User: What is the target?

Model: It is a DNA-packaging protein from Riemerella, possibly just one domain of it. Every structure and binding outcome discussed here is a computational prediction, not a measurement.

User: The binder is an antibody Fv, numbered sequentially along each chain.

Target: MRISKQLKEKLRPDKIKSALCLELDISRSTLNRWLSKENDKIANLIVIDAINKITGLTQEEIFEKKQK

Starting heavy and light chains: VH: QVKLVESGGGVVQPGRSLRLSCEASGFTSDYYIIHWVRQAPGKGLEWVAVISGAEDRTYYADSVKGRFTISRDNSKNTVFMQMDSLRAEDTAVYYCHRFRRFDDDPLSYWGQGTLVTVSS VL: DIQMTQSPSTLSASVGDRVTITCRASQSILIWVAWYQQKAGKAPKLLIYKASSLFSGVPSRFSGSGSETDFTLTISSLQPDDVATYYCQQVNSYPLTFGQGTKVEIK

Predicted complex (target, then binder):
Amino acid sequence: MRISKQLKEKLRPDKIKSALCLELDISRSTLNRWLSKENDKIANLIVIDAINKITGLTQEEIFEKKQK
Amino acid sequence: QVKLVESGGGVVQPGRSLRLSCEASGFTSDYYIIHWVRQAPGKGLEWVAVISGAEDRTYYADSVKGRFTISRDNSKNTVFMQMDSLRAEDTAVYYCHRFRRFDDDPLSYWGQGTLVTVSS
Amino acid sequence: DIQMTQSPSTLSASVGDRVTITCRASQSILIWVAWYQQKAGKAPKLLIYKASSLFSGVPSRFSGSGSETDFTLTISSLQPDDVATYYCQQVNSYPLTFGQGTKVEIK
């Protein structure tokens, strides 16, 4: 399971990453690891809800579509 | 190091109110997440409520929803739980618990608990 | 709400025995389970988080395994200091429900 380019772009600003870490109570190190190589950890309803609140992205927009 | 101390427990009659405090020290952020967990005498652990996030979002177990309210005062490094309309089944030791449940470093800290007894 | 069914309720074993406690979630919680030890009159202590990660300061005889719905806490060689009640907790979604507990005793 891979995260979309759209999510990567929405999370590029440091302030957005910091807001998400505060919402989920995780370290920046943990978030960066989830984004780089542990994308399956993002597939949790609380995490998806937090991403939606912070970025506006829907569940369908968070993950890469299966076309490649 | 992080330390949590609960206070405000006591003996009260049904229908009355009580306010618990969880005073924290050693935290580096004003928006740390605190859970309340209770344990009735001789019984298991029950998750009660949480205050979390930058907007002090709160969630409650159905057994206390509408009667218990969590708030935070960062100037005192304290999380409060206001308990209204107390019932006999609310009798328990109440713990506050710091826990980063999704993080690689869970930073689990428990207070020693404060006893609430609801009895005529 | 997610139910956590813990078994057995009470377990009696000898020093040195391998002890296994199980916890089953009513729906998938991926790896989001924590295990706690509680001795009489004291606050709980975290043992295991993320199903299999050992918390700092916990003896290596404790281990956790499982994913999705079925989880196990194992004590490889029971010691007298391990007499306590053990709880699992799902930490996937609110409310963060606990199992009923397992009281471990020495014969």

Where is the site?

Model: It spans target Leu22 to Lys53, across helices and loops. The heavy chain meets acidic Glu23 and Asp25, polar Ser27 and Thr30, and hydrophobic Ile26 and Trp34. The light chain lies along target Lys41 to Ile46.

User: In the first trial, does heavy I33Q make the binder stickier?

Model: Yes, it is predicted to be stickier. In CDR-H1, isoleucine only packs against target Asp25. Glutamine keeps that contact, hydrogen-bonds to the backbone of target Glu23, and bonds to Asp25 through its own backbone. An amide probably suits this polar spot better. This becomes the parent sequence, the best so far and the base for further edits.

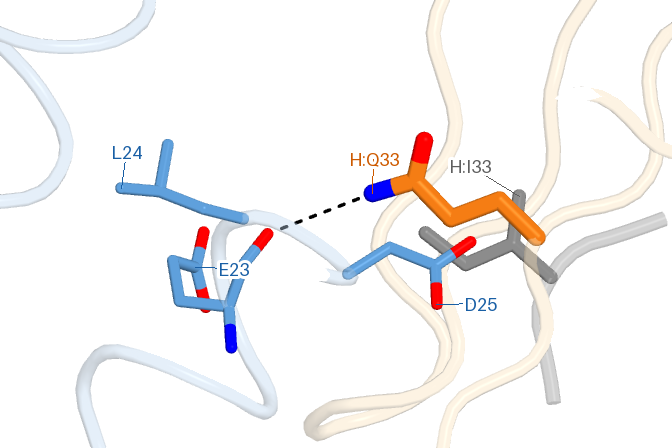
Heavy I33Q by target Glu23, Leu24 and Asp25, with the old side chain gray, the new one orange and target residues blue. Each close-up shows one of several predicted models, with close polar atoms joined by dashes; the text counts only contacts that most of the models share.

User: Heavy A54M: keep or toss?

Model: Either; predicted binding barely changes, so the parent sequence stands. Alanine in CDR-H2 touches target Leu22, and methionine also reaches Ala19. The lost backbone bond from heavy Gln33 to target Asp25 may offset that.

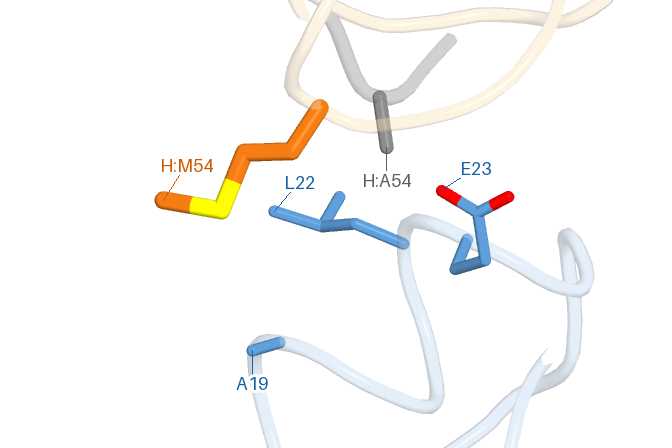
Heavy A54M by target Ala19, Leu22 and Glu23.

User: Do heavy Y32K, light L30I and light S93A bring stronger binding?

Model: Yes, stronger binding is predicted, and all three enter the parent sequence. Their own contacts hardly change: they respectively graze target Asp25, pack on Ala43 and pack on Leu45. Elsewhere, heavy Asp104 gains a salt bridge to target Lys41 and light Trp32 bonds to the backbone of target Ala43, while heavy Arg100 loses its bonds to target Asp25. No single edit can take the credit.

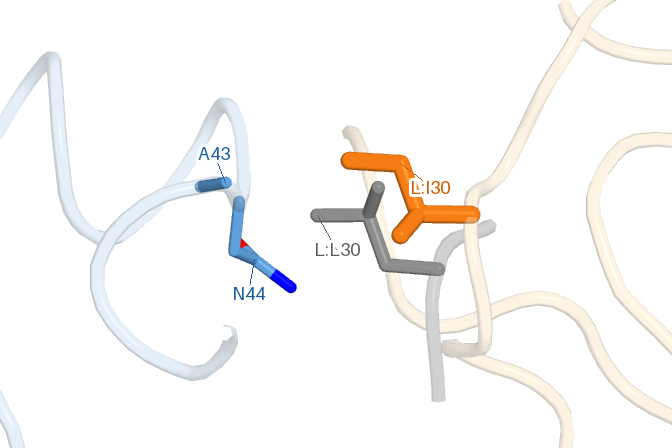
Light L30I by target Ala43 and Asn44.

User: Up, down or flat: binding after heavy Y31P, heavy S52R and light W32V?

Model: Sharply down in the prediction, so they are dropped. Proline loses tyrosine's packing on target Leu22. Arginine trades serine's bond to the backbone of target Glu23 for a salt bridge with that residue. Valine gives up tryptophan's hold on target Lys41 and Ala43 and barely reaches Asn44. Losing two aromatic rings plausibly outweighs the new charge pair.

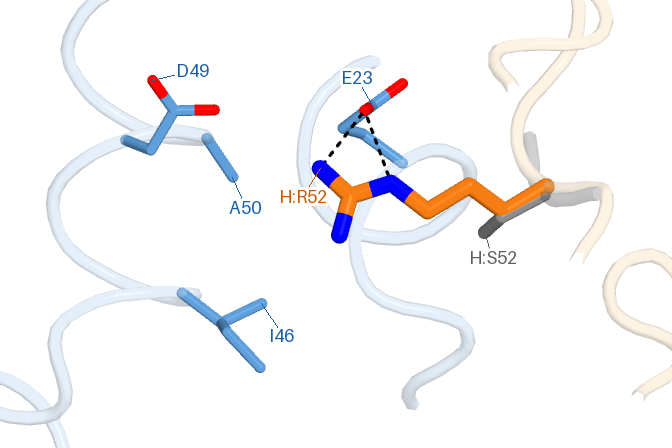
Heavy S52R by target Glu23, Ile46, Asp49 and Ala50.

User: Do heavy R98Q, heavy F99P and light N92F make it stickier?

Model: No, it is predicted to be far less sticky, and they are discarded. In the parent sequence, heavy Arg98 forms a salt bridge with target Asp25, heavy Phe99 grazes it, and light Asn92 bonds to the backbone of target Leu45 and Ile46. The variant has no reliable docked position, so its contacts cannot be read.

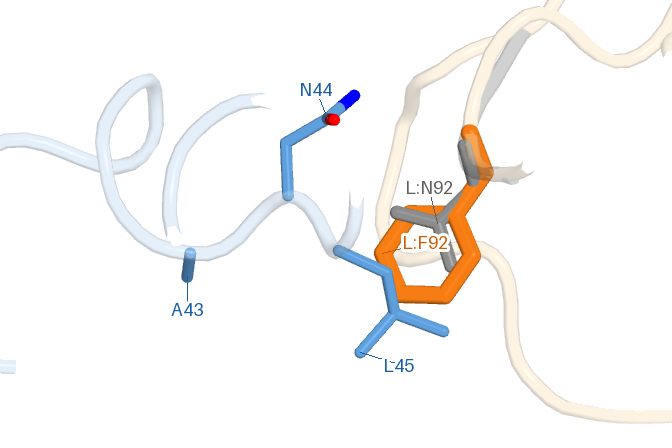
Light N92F by target Ala43, Asn44 and Leu45, with the variant laid onto the earlier design's pose.

User: Heavy Y31K, light N92Q and light L96P: keep or toss?

Model: Either; modelled binding is about the same, and the parent sequence stays. Lysine packs on target Leu22 as tyrosine does. Glutamine preserves the backbone pairing with target Leu45 and Ile46 and bonds to Asn44, so a longer amide seems tolerable. Proline loses only a faint touch on Ile46.

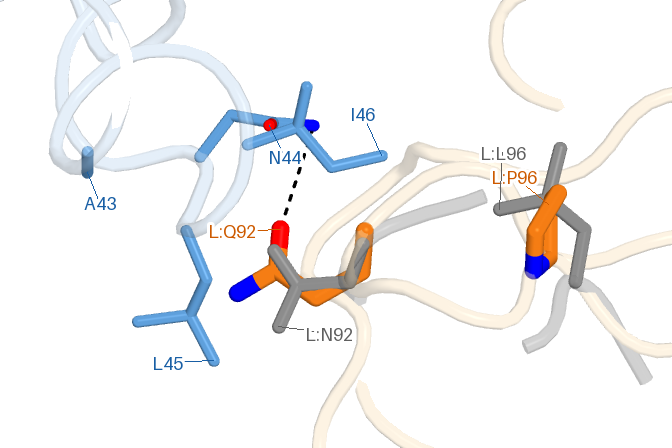
Light N92Q and L96P by target Ala43, Asn44, Leu45 and Ile46.

User: Does light N92K alone bring stronger binding?

Model: No, predicted binding weakens greatly, and the edit is rejected. In CDR-L3, lysine keeps the backbone pairing with target Ile46 but only packs on Leu45, losing asparagine's hydrogen bonds there. A long, charged side chain apparently fits this stretch of backbone poorly.

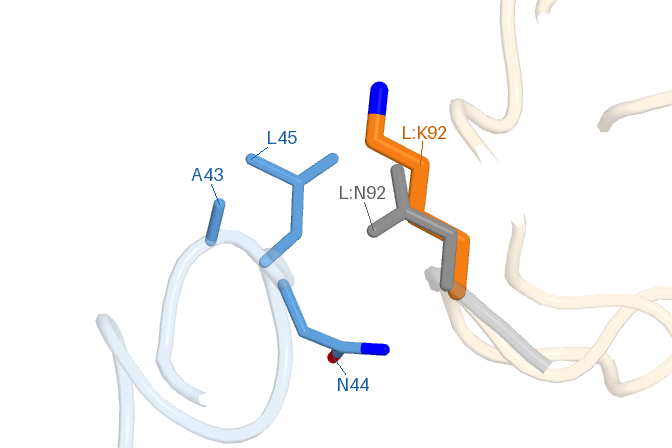
Light N92K by target Ala43, Asn44 and Leu45.

User: Up, down or flat after heavy R101L, light W32Q and light N92G?

Model: Down, by the prediction, so none is kept. Leucine loses arginine's faint contact with target Ile46. Glutamine still packs on target Asn44 but loses tryptophan's contacts with Lys41 and Ala43. Glycine retains the backbone pairing, without asparagine's additional bond to target Leu45. Heavy Phe102 also loses packing, and the causes cannot be separated.

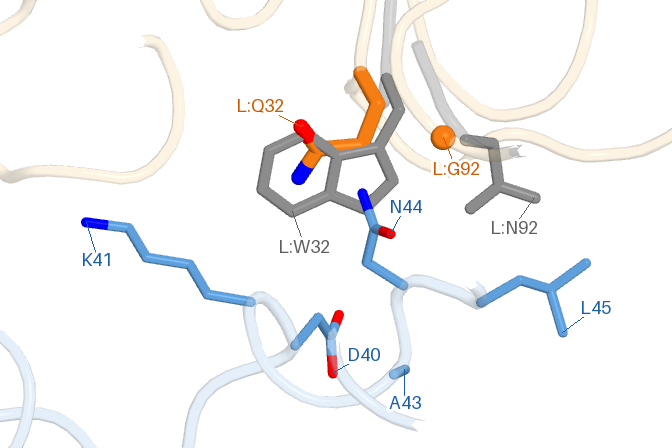
Light N92G and W32Q by target Asp40, Lys41, Ala43, Asn44 and Leu45.

User: Does light I30V make it stickier?

Model: No, it is predicted to be about equally sticky, so isoleucine stays. The shorter valine in CDR-L1 only brushes target Ala43, suggesting that isoleucine's packing there contributes little.

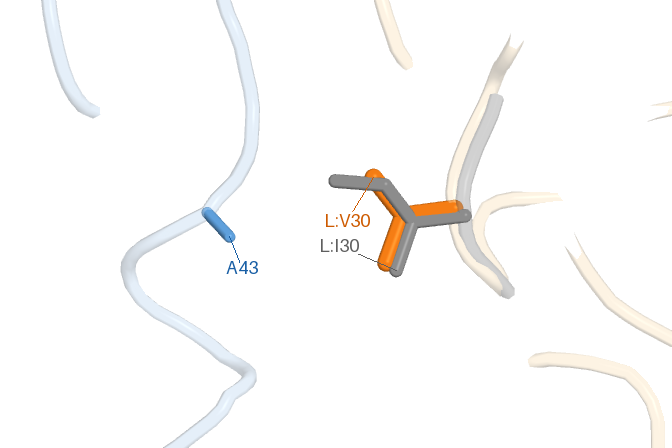
Light I30V by target Ala43.

User: Heavy R57N: keep or toss?

Model: Either; computed binding is essentially unaffected, and arginine remains. In CDR-H2, it forms a salt bridge with target Glu23 but sits near positive Lys53. Asparagine hydrogen-bonds to Glu23 instead, so losing both an attraction and a repulsion may even out.

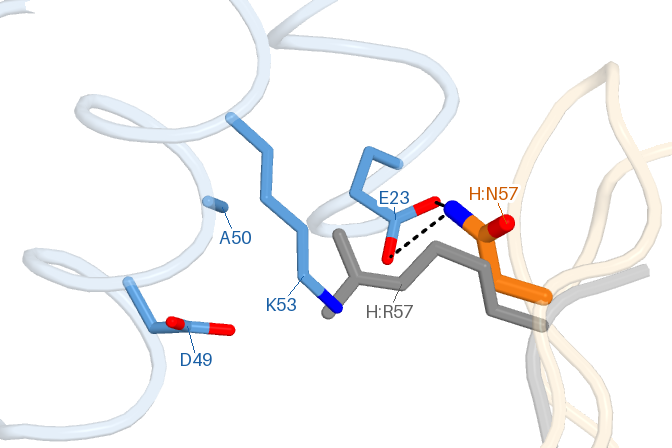
Heavy R57N by target Glu23, Asp49, Ala50 and Lys53.

User: Does light N92L bring stronger binding?

Model: No, binding is predicted to weaken, so asparagine stays. Its bonds to the backbone of target Leu45 and Ile46 vanish, and leucine barely reaches Ile46. Despite similar size, leucine lacks the amide that seems to help hold these backbones together.

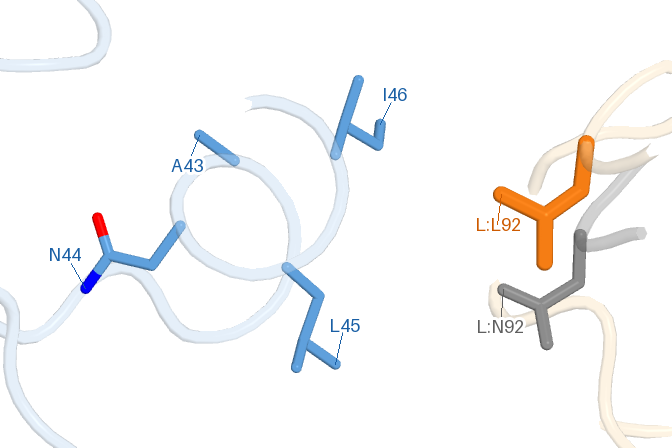
Light N92L by target Ala43, Asn44, Leu45 and Ile46.

User: Up, down or flat after heavy D103L?

Model: Far down in the prediction, and the edit is dropped. This CDR-H3 aspartate hydrogen-bonds to target Ser27, its backbone, and Thr30. Leucine merely packs on Thr30 and Trp34, and heavy Asp104 loses its salt bridge to target Lys41. Hydrophobic contact evidently cannot replace that polar network.

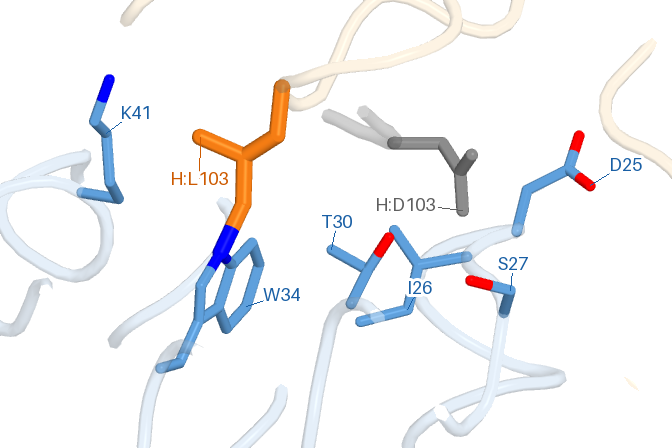
Heavy D103L by target Asp25, Ile26, Ser27, Thr30, Trp34 and Lys41.

User: Does heavy D103E make it stickier?

Model: No, about equally sticky is the prediction, so aspartate stays. Glutamate preserves the bonds to target Ser27 and Thr30. Set beside leucine, this suggests that the carboxylate matters more than side-chain length.

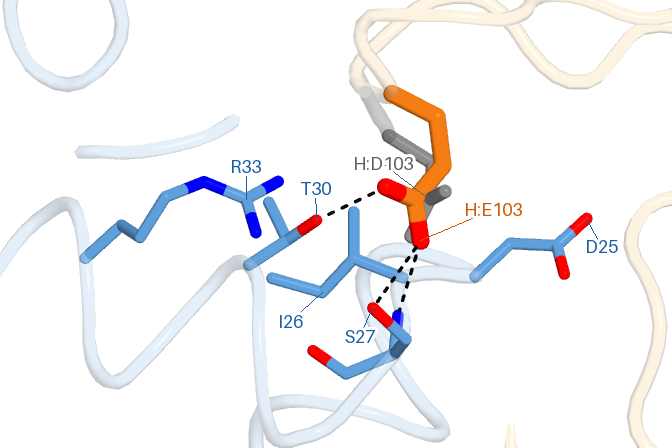
Heavy D103E by target Asp25, Ile26, Ser27, Thr30 and Arg33.

User: Heavy G53F: keep or toss?

Model: Either; predicted binding holds steady, and glycine remains. In CDR-H2, it skims target Leu22 and Glu23. Phenylalanine packs on Leu22, but heavy Tyr31 loses that contact, and heavy Gln33 and Ser52 each lose a hydrogen bond. It looks like an even trade.

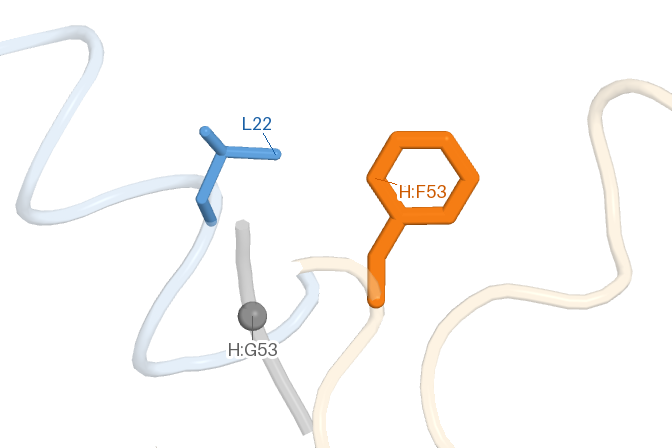
Heavy G53F by target Leu22, with the old binder laid onto the new pose.

User: Do light I30R, W32Y and N92W bring stronger binding?

Model: No, modelled binding is much weaker, and all are discarded. Arginine only grazes target Ala43, where isoleucine packs. Tyrosine keeps the contact with target Lys41 but loses Ala43 and Asn44. The new tryptophan meets Asn44 instead of pairing with target Leu45 and Ile46. The binder shifts, perhaps to accommodate that bulk, though no edit is isolated.

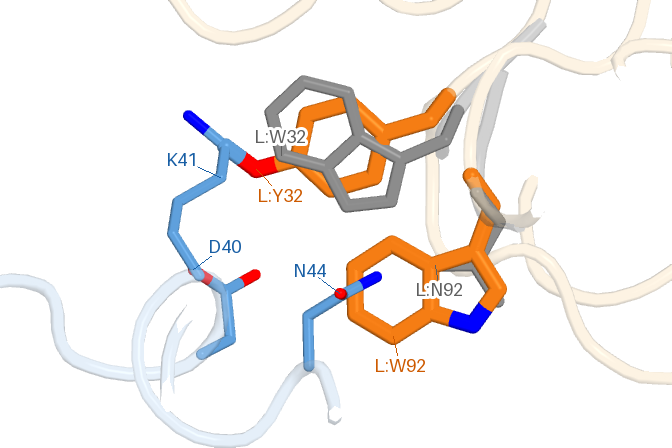
Light N92W and W32Y by target Asp40, Lys41 and Asn44, with the old binder laid onto the new pose.

User: Up, down or flat after heavy Y59W?

Model: Flat, as predicted, so tyrosine stays. It skims target Asp49 and Lys53 from CDR-H2, while tryptophan skims only Asp49. Heavy Glu55 gains a salt bridge to target Lys53, without evident benefit.

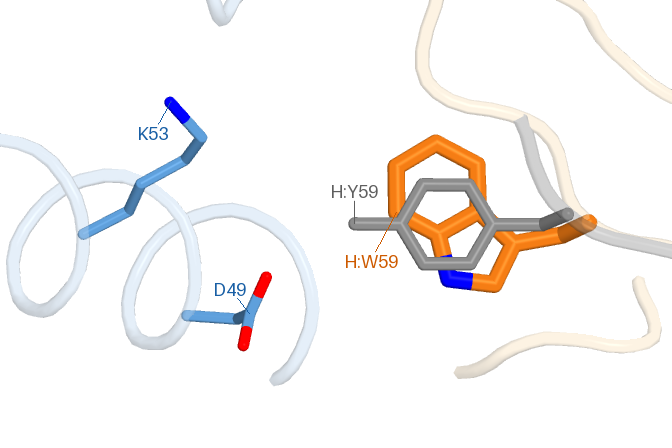
Heavy Y59W by target Asp49 and Lys53.

User: Does light V91Y make it stickier?

Model: Yes, it is predicted to be stickier, and the edit joins the parent sequence. Both residues bond to target Asn44 through their CDR-L3 backbone, so direct contact does not explain the gain. Tyrosine may adjust CDR-H3: heavy Arg100 regains its bond to the backbone of target Asp25, and heavy Phe102 trades target Leu24 for Ile26, although heavy Asp104 lets go of target Thr30.

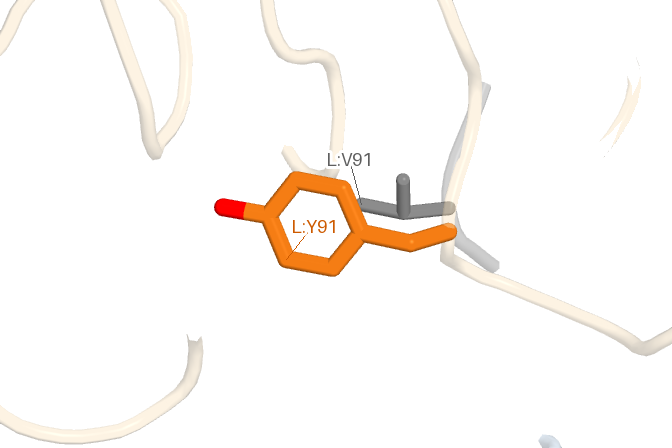
Light V91Y, with no target residue close enough to be drawn.

User: Heavy G53D: keep or toss?

Model: Toss; predicted binding worsens. Aspartate barely reaches target Leu22, and heavy Ser52 loses its bond to the backbone of target Glu23. Phenylalanine loses that bond too without a net cost, so the trouble may be a negative charge near Glu23 with no packing to compensate.

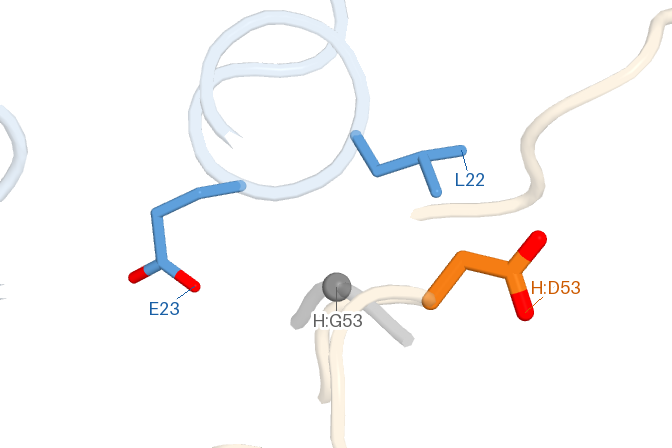
Heavy G53D by target Leu22 and Glu23.

User: Which design is best overall?

Model: The one with heavy Y32K and I33Q plus light L30I, V91Y and S93A. It is predicted to bind far better than the start, with a confidently modelled interface.

Final sequences: VH: QVKLVESGGGVVQPGRSLRLSCEASGFTSDYKQIHWVRQAPGKGLEWVAVISGAEDRTYYADSVKGRFTISRDNSKNTVFMQMDSLRAEDTAVYYCHRFRRFDDDPLSYWGQGTLVTVSS VL: DIQMTQSPSTLSASVGDRVTITCRASQSIIIWVAWYQQKAGKAPKLLIYKASSLFSGVPSRFSGSGSETDFTLTISSLQPDDVATYYCQQYNAYPLTFGQGTKVEIK

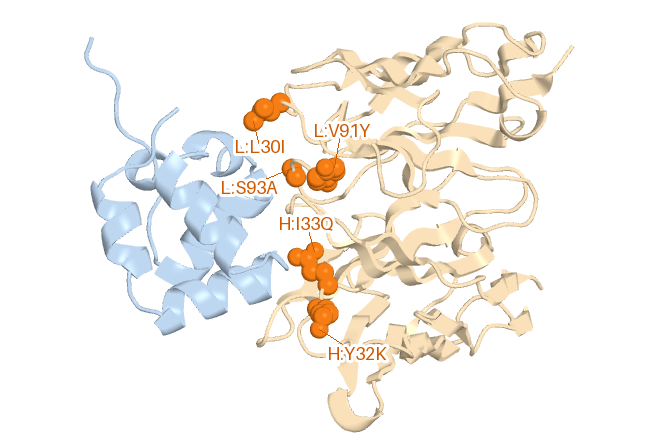
The whole final complex, with the target pale blue, the binder pale orange and side chains that differ from the start as orange spheres.

User: What does this target want from a binder?

Model: The predictions favor polar partners along target Glu23 to Thr30: glutamine at heavy 33 and a carboxylate at heavy 103. In the final model, heavy Arg98 and Arg100 also engage target Asp25, heavy Asp104 pairs with target Arg33, and heavy Phe102 fills the hydrophobic patch around target Trp34 and Ile46.

On the light chain, they favor a neutral amide at 92, where the backbone pairs with target Leu45 and Ile46, and tyrosine at 91. Light Trp32 against target Lys41 and Asn44 seems worth keeping, though it is only ever replaced alongside other edits.

They disfavor leucine at heavy 103, aspartate at heavy 53, and lysine, leucine or probably large aromatics at light 92. Extra bulk at heavy 53, 54 or 59 brings no predicted gain.